# Shaping a helical minibinder against an HPr protein

Our target is an HPr family phosphocarrier protein from Oceanidesulfovibrio, and our binder is a helical miniprotein of 78 residues.

Here is the target sequence: MAERKDTMENAENGDVLTARTEVRVMNEQGLHARPAAKLAQEAQKYGCEVYLVAGDERVDAKSVVDILTLAAAHGTDLVLETQGEGASEAADRLALFFRNRFEDTV

And here is the starting binder: SPSPERLIDILEDVERMLEEMGSPEAEELKREAQELRREVRRMKHMSRRERRRMIRRLKRLFERAVELEAEEEEEESQ

Modelled complex:
Amino acid sequence: MAERKDTMENAENGDVLTARTEVRVMNEQGLHARPAAKLAQEAQKYGCEVYLVAGDERVDAKSVVDILTLAAAHGTDLVLETQGEGASEAADRLALFFRNRFEDTV
Amino acid sequence: SPSPERLIDILEDVERMLEEMGSPEAEELKREAQELRREVRRMKHMSRRERRRMIRRLKRLFERAVELEAEEEEEESQ
């Protein structure tokens, strides 16, 4: 179940919907090429914009290279941010994808 | 912002992925990745503009690699 801090937010200006969800890198090797590619592929299934935020860095989660530039190690906390139509659902689905280490695991 | 060393690490990662695919199209992309990596190594100091250009080229190359992998996987399932 998502934490209560994972509140969905509507954009104040215009019709852009925005959602933010905290996620953590569970992969022992961090967000390297393989999990980064899987994350980007999953994010590309959604029409909304998808970003990963680490401190002051904000990258396009639909781009494997952009994800890799974060160099996020195991245990790193990130914010998953979605914008546009379907942003709320995308954030929920991608957060679950993060928890499963970008694969179907036990 | 990624350092030149980080860019080289990412490019080596991409090259390994492409080598495992083995197709002629993957070999062409691998050669492009190798050339980009050599360009990064030759730069003693990479300006912000040069870094942005290298990142865009790497991004396009990786996107093409992911597309190619998906196409080859689809062909195998048929």

The site to keep in mind is mostly helical. On one stretch of the target we have His32, in a loop, followed by the helical residues Ala33, Arg34, Ala37, Lys38 and Gln41. On another we have Ser63, also in a loop, followed by Val64, Val65, Asp66, Leu68 and Thr69 in a helix.

Every structure and outcome here is a computer prediction, and none has been checked at the bench. We begin with a binder that the model cannot place on the target with any confidence, and we compare each mutant with the best design so far. All replacements are in the binder.

## 1. I10V/S77N

Our first mutant, I10V/S77N, scores about level with the starting design. In the binder's first helix, Ile10 becomes valine, which keeps the branched, hydrophobic character but is one carbon smaller. Near the end of the third helix, Ser77 becomes another small polar residue. Neither design settles into a reliable position, so we have no contacts to compare, and we keep the start.

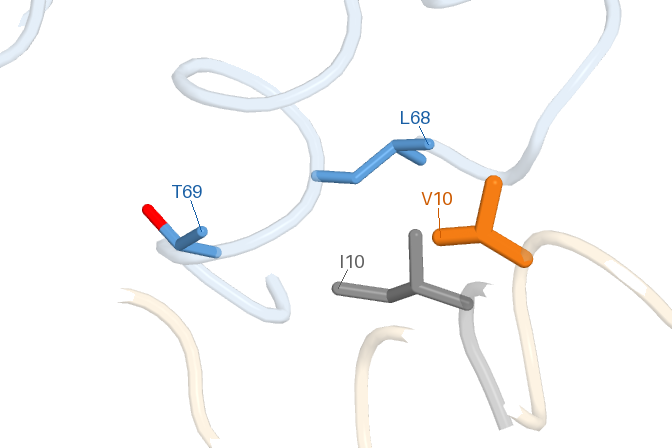
A close-up of I10V with target Leu68 and Thr69, showing the old side chain in gray, the new one in orange and the target's residues in blue. Only one of the repeated predictions is pictured each time, with dashes for its possible hydrogen bonds; the text follows the consensus of the predictions, so the two can differ.

## 2. R6T/I10V

With R6T/I10V, the mutant again scores neither above nor below the start to any real degree. The same valine is now paired with a short, neutral threonine in place of the long, positive Arg6, about a turn earlier in the first helix. The binder's placement remains uncertain, and we keep neither replacement.

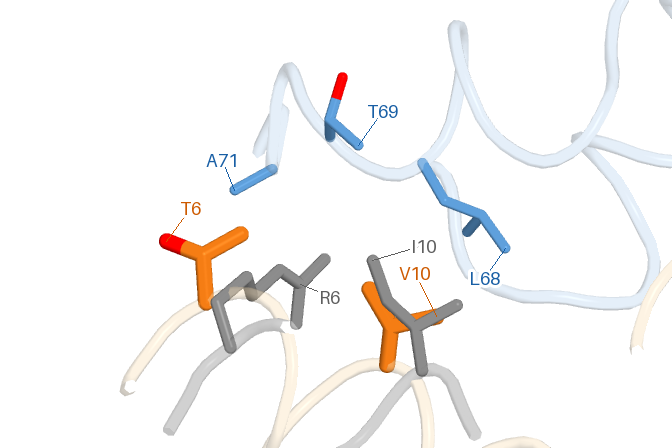
R6T and I10V are shown with target Leu68, Thr69 and Ala71.

## 3. S1H/F62Q

S1H/F62Q scores below the starting design. Histidine replaces serine at the tip of the binder's opening loop, and a polar glutamine replaces the aromatic Phe62 in the third helix. Giving up a large hydrophobic ring could be costly, but we have no trustworthy model of the complex to confirm that, and the histidine may contribute too. The start stays.

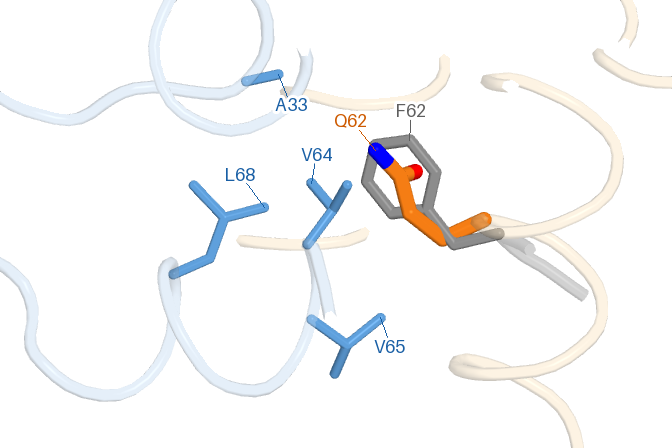
A close-up of F62Q with target Ala33, Val64, Val65 and Leu68.

## 4. L58Q/V66I

Next comes L58Q/V66I, which scores below the start. Both positions are in the binder's third helix: Leu58 turns polar, while Val66 grows by a carbon and stays hydrophobic. Without a dependable docking arrangement, contacts cannot tell us which replacement is responsible. We drop both.

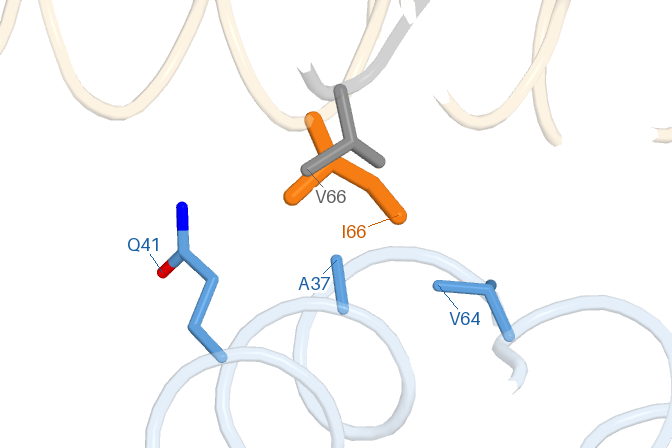
V66I is shown alongside target Ala37, Gln41 and Val64.

## 5. R6N/F62K

The pair R6N/F62K also leaves the mutant scoring below the start. It removes a positive charge from the first helix and adds one to the third, at the expense of the Phe62 ring. The model still cannot place the binder. Both mutants that make position 62 polar have lost ground, which suggests a preference for a hydrophobic residue there, although each has a second replacement. We stay with the start.

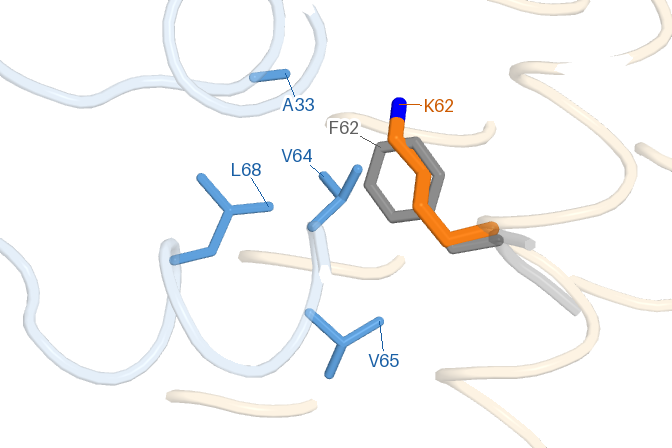
A close-up of F62K with target Ala33, Val64, Val65 and Leu68.

## 6. D13A/L58F

For D13A/L58F, the result is a score below the starting design's. Alanine removes the carboxylate of Asp13 in the first helix, and phenylalanine puts a broad, flat ring where Leu58 sits in the third. No reliable interface emerges to explain the decline, and neither replacement goes forward.

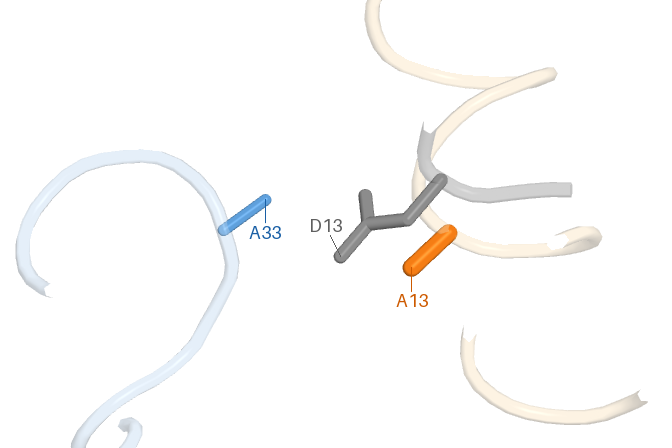
D13A is shown beside target Ala33.

## 7. D13N/L58I

Now take D13N/L58I, which scores below the start. These are gentler replacements at the same two positions. Asparagine keeps roughly the shape of aspartate without its charge, and isoleucine keeps the size of leucine but branches closer to the backbone. The binder's position is still unresolved, so we cannot say which difference matters. The start remains the best design so far.

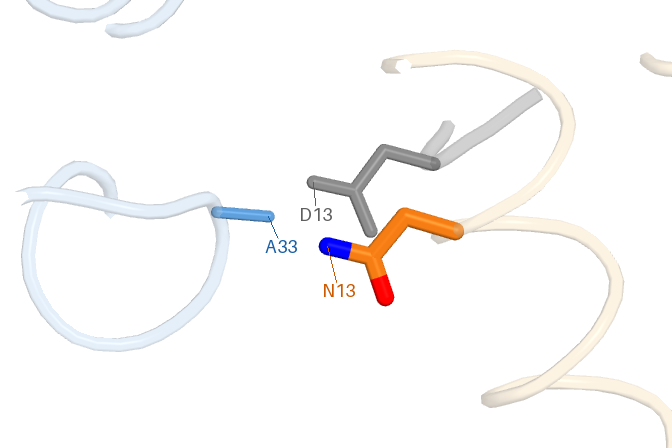
A close-up of D13N with target Ala33.

## 8. P4K/M17W

P4K/M17W scores far above the starting design, and for the first time we have a complex we can interpret. Both replacements are in the binder's first helix. Lys4 makes no consistent contact with the target, whereas Trp17 lies against target Ala33, Arg34 and Ala37.

Why might that suit the site? Alanines have such small side chains that they leave room for a broad ring to approach the helix, and the long arm of an arginine offers further surface. A rigid tryptophan may cover that patch better than a flexible methionine. Still, removing the proline could alter the start of the binder's helix, so the gain belongs to the pair. We carry both forward.

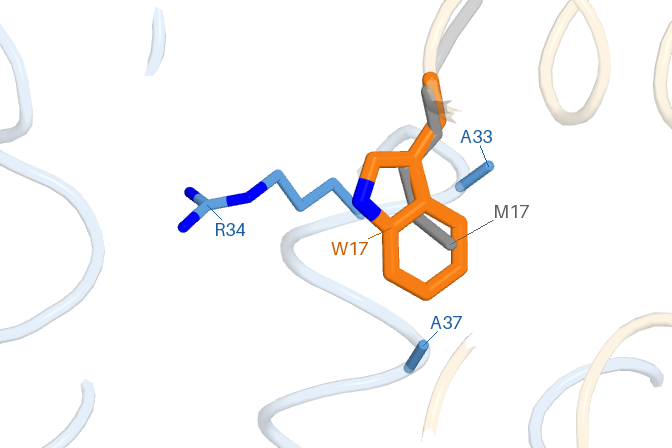
M17W is shown with target Ala33, Arg34 and Ala37, with the old binder laid onto the new pose.

## 9. I10V/A70K

On this new background, I10V/A70K scores below the best design so far. Binder position 10 rests against target Leu68 with either side chain. In the third helix, Ala70 just grazes target Gln41, and the lysine replacing it finds no stable partner.

Elsewhere, the salt bridge between binder Glu73 and target Lys38 disappears. A smaller residue at position 10 might let the binder shift enough to break that pairing, but we cannot separate its effect from the lysine's. We discard the mutant.

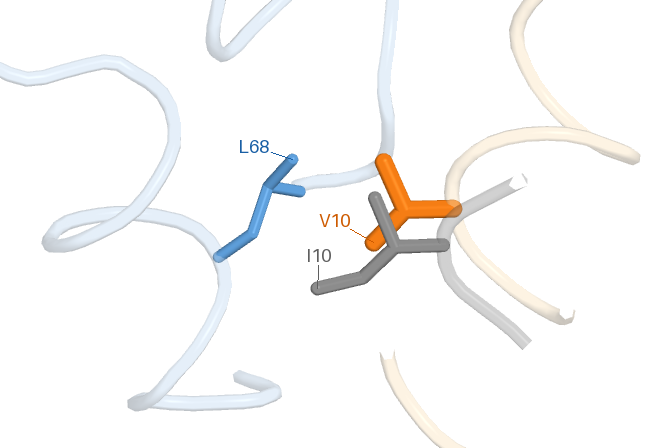
A close-up of I10V with target Leu68.

## 10. R6T/I10V

We return to R6T/I10V, and this time it scores below the best design so far. Binder Arg6 hydrogen-bonds to the backbone of target Leu68 and leans on Ala71, while the shorter threonine only brushes Thr69. Val10 still meets Leu68.

The third helix responds as well. Binder Glu69 gains contact with target Arg34, but binder Lys59 leaves target Val65, and the bridge from Glu73 to Lys38 is lost again. This mutant and the previous one share I10V, which makes the valine a suspect. Notice also that a pair with no apparent effect on an unplaced binder can matter once there is an interface. We keep neither replacement.

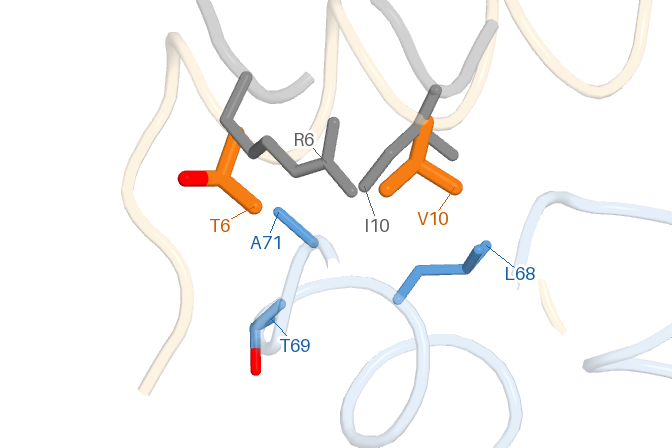
R6T and I10V are shown with target Leu68, Thr69 and Ala71.

## 11. D13N/F62I

D13N/F62I gives a mutant that scores below the best design so far. Binder Asp13 sits against target His32 and Ala33 and hydrogen-bonds to the Ala33 backbone. Asparagine loses that bond and keeps only a light touch on those residues. A carboxylate is well suited to accepting a backbone hydrogen bond near the start of a helix, which may explain the difference.

Meanwhile, binder Phe62 spans target Ala33, Val64 and Leu68, but isoleucine reaches only Val64. Being hydrophobic seems insufficient here without the ring's reach. Either loss could account for the result, and both original residues stay.

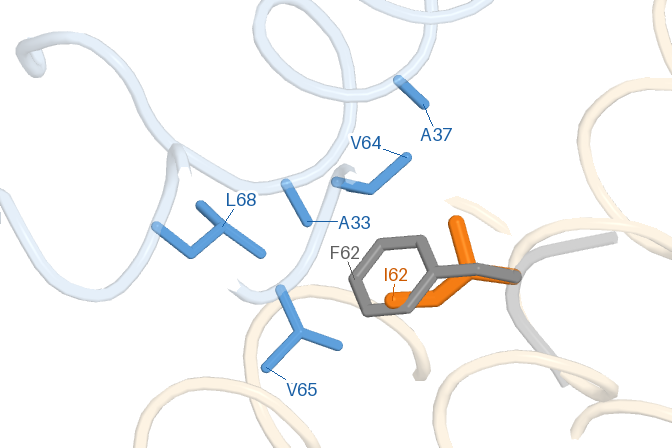
A close-up of F62I with target Ala33, Ala37, Val64, Val65 and Leu68.

## 12. L58F/V66T

With L58F/V66T, the score falls below that of the best design so far. Binder position 58 lies against target Val65 as either leucine or phenylalanine, so the ring finds no new partner. Binder Val66 sits snugly against target Gln41, whereas threonine only skims Gln41 and Ala37.

Threonine is nearly the shape of valine, with a hydroxyl in place of one methyl. That polar group may fit this spot less well, although the ring at 58 could share the blame. We set the pair aside.

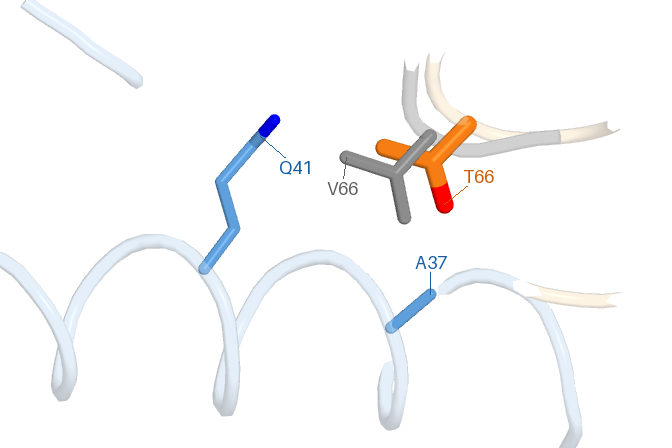
V66T is shown with target Ala37 and Gln41.

## 13. P2G/R6E

The mutant P2G/R6E scores below the best design so far. In the binder's opening loop, Pro2 lightly touches target Val65 and Thr69, and glycine gives that up. Glu6 likewise has no lasting contact, where arginine reaches target Leu68 and Ala71.

So this end of the binder loses touch with the target. Added flexibility from glycine or the reversed charge at position 6 might be responsible, and the mutant cannot distinguish them. Neither is retained.

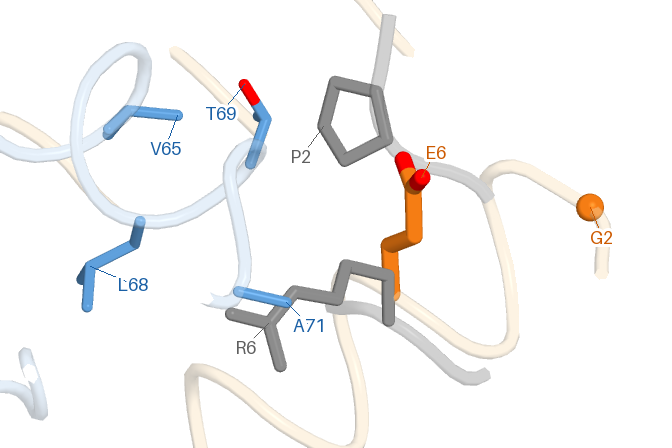
A close-up of R6E and P2G with target Val65, Leu68, Thr69 and Ala71.

## 14. V14W/E73S

V14W/E73S scores far below the best design so far. In the first helix, Val14 has only a glancing contact with target Ala33, and tryptophan presses against it. At the same time, binder Phe62 loses its contact with that alanine, so the bulky ring may be crowding the interface.

In the third helix, serine has neither the charge nor the length of Glu73, and the salt bridge to target Lys38 goes. Crowding and the missing bridge are both plausible causes. More contact at one position does not guarantee a better design, and we drop both replacements.

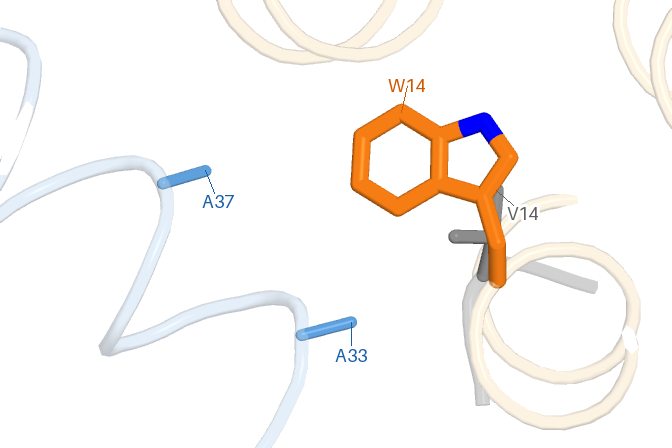
V14W is shown with target Ala33 and Ala37.

## 15. R6T/A70K

Now combine R6T/A70K, and the mutant scores above the best design so far. Thr6 gives up the arginine's hydrogen bond to target Leu68 and its contact with Ala71, just brushing Thr69 instead. Lys70 grazes target Gln41, much as alanine does. These contacts do not explain the gain.

The comparison with mutants 9 and 10 is instructive, though. Each of these replacements loses ground when paired with I10V, yet together, with Ile10 intact, they improve the design. That points toward the valine as the earlier problem, and it shows that the Arg6 hydrogen bond is dispensable here. We carry both forward.

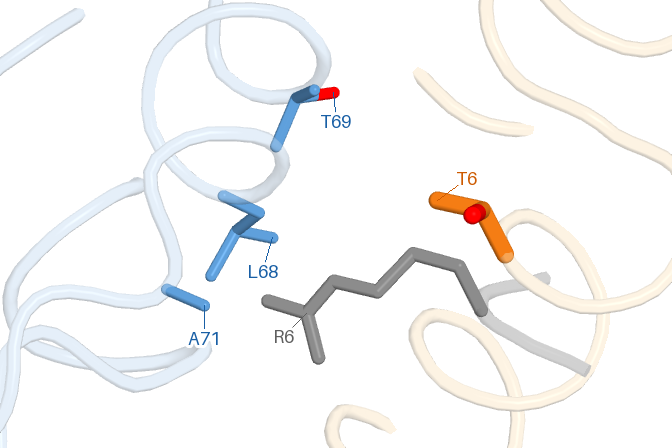
A close-up of R6T with target Leu68, Thr69 and Ala71.

## 16. W17Y/V66T

For W17Y/V66T, the score lands far below that of the best design so far. Binder Trp17 covers target Ala33, Arg34 and Ala37, but the smaller tyrosine ring misses Ala37. Binder Val66, which in this background meets both Ala37 and Gln41, keeps only Gln41 when it becomes threonine.

Both helices therefore withdraw from the same target alanine. Trading hydrophobic surface for hydroxyl groups around that patch is a reasonable explanation, though we cannot divide the cost between the replacements. Trp17 and Val66 stay.

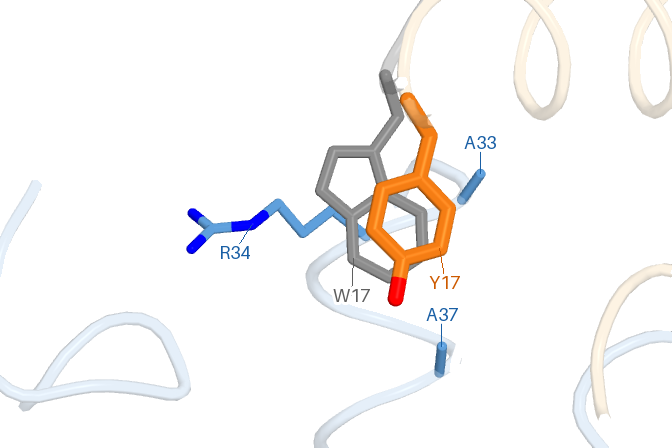
W17Y is shown with target Ala33, Arg34 and Ala37.

## 17. V14G/E15M

V14G/E15M scores above the best design so far. Neither of these neighbors in the first helix does much directly: Gly14 only grazes target Ala33, as valine does, and position 15 has no regular target contact before or after.

The differences appear elsewhere. Binder Ile10 gains target Thr69, and binder Lys59 forms a salt bridge with target Asp66. Binder Phe62 moves off Ala33 and Ala37 and picks up Val65, while binder Val66 leaves Ala37. Removing the side chain at 14 may let the helices settle differently, which would fit the poor showing of tryptophan there. Methionine also favors helices and may play a part. We keep both.

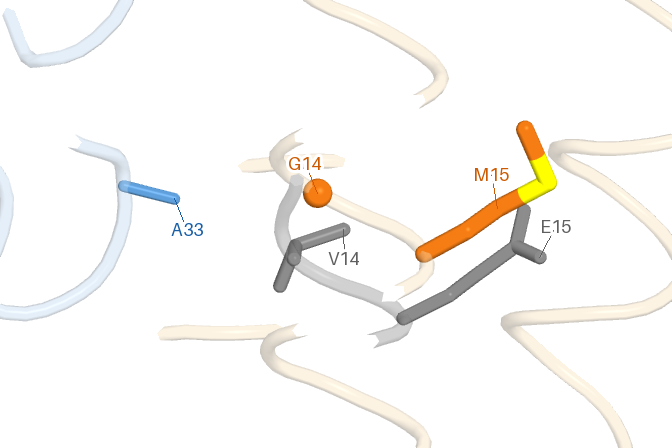
A close-up of V14G and E15M with target Ala33.

## What this target wants from a binder

The best design overall is mutant 17, which carries P4K/R6T/V14G/E15M/M17W/A70K. It scores far above the start and has a confidently predicted interface.

Here is its sequence: SPSKETLIDILEDGMRWLEEMGSPEAEELKREAQELRREVRRMKHMSRRERRRMIRRLKRLFERAVELEKEEEEEESQ

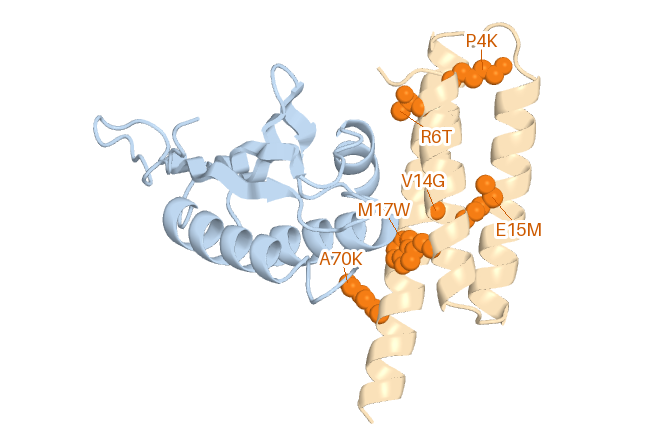
The whole final complex, with the target in pale blue, the binder in pale orange and the side chains that differ from the start as orange spheres.

On the binder's first helix, the predictions favor a large aromatic residue at 17, where tryptophan covers target Ala33, Arg34 and Ala37. They favor aspartate at 13, against target His32 and hydrogen-bonded to the Ala33 backbone, and isoleucine at 10, against target Leu68 and Thr69. Position 14 appears to do best when small.

On the third helix, they favor Phe62 across the target's hydrophobic Val64, Val65 and Leu68, with Leu58 on Val65 and Val66 on Gln41. Long charged side chains complete the interface. Binder Lys59 lies along target Val65 and pairs with Asp66, and binder Lys70 rests on target Gln41. Binder Glu69 pairs with target Arg34 and Lys38, and binder Glu73 also pairs with Lys38.

The predictions argue against shrinking the residues at 10, 17 or 62, putting polar residues at 58, 62 or 66, adding bulk at 14, and removing the acids at 13 or 73. Because every replacement comes in a pair, each of those preferences is an inference. Taken together, they favor a binder that lays broad hydrophobic side chains over the target's alanine and valine patches and meets the nearby charges with opposite ones.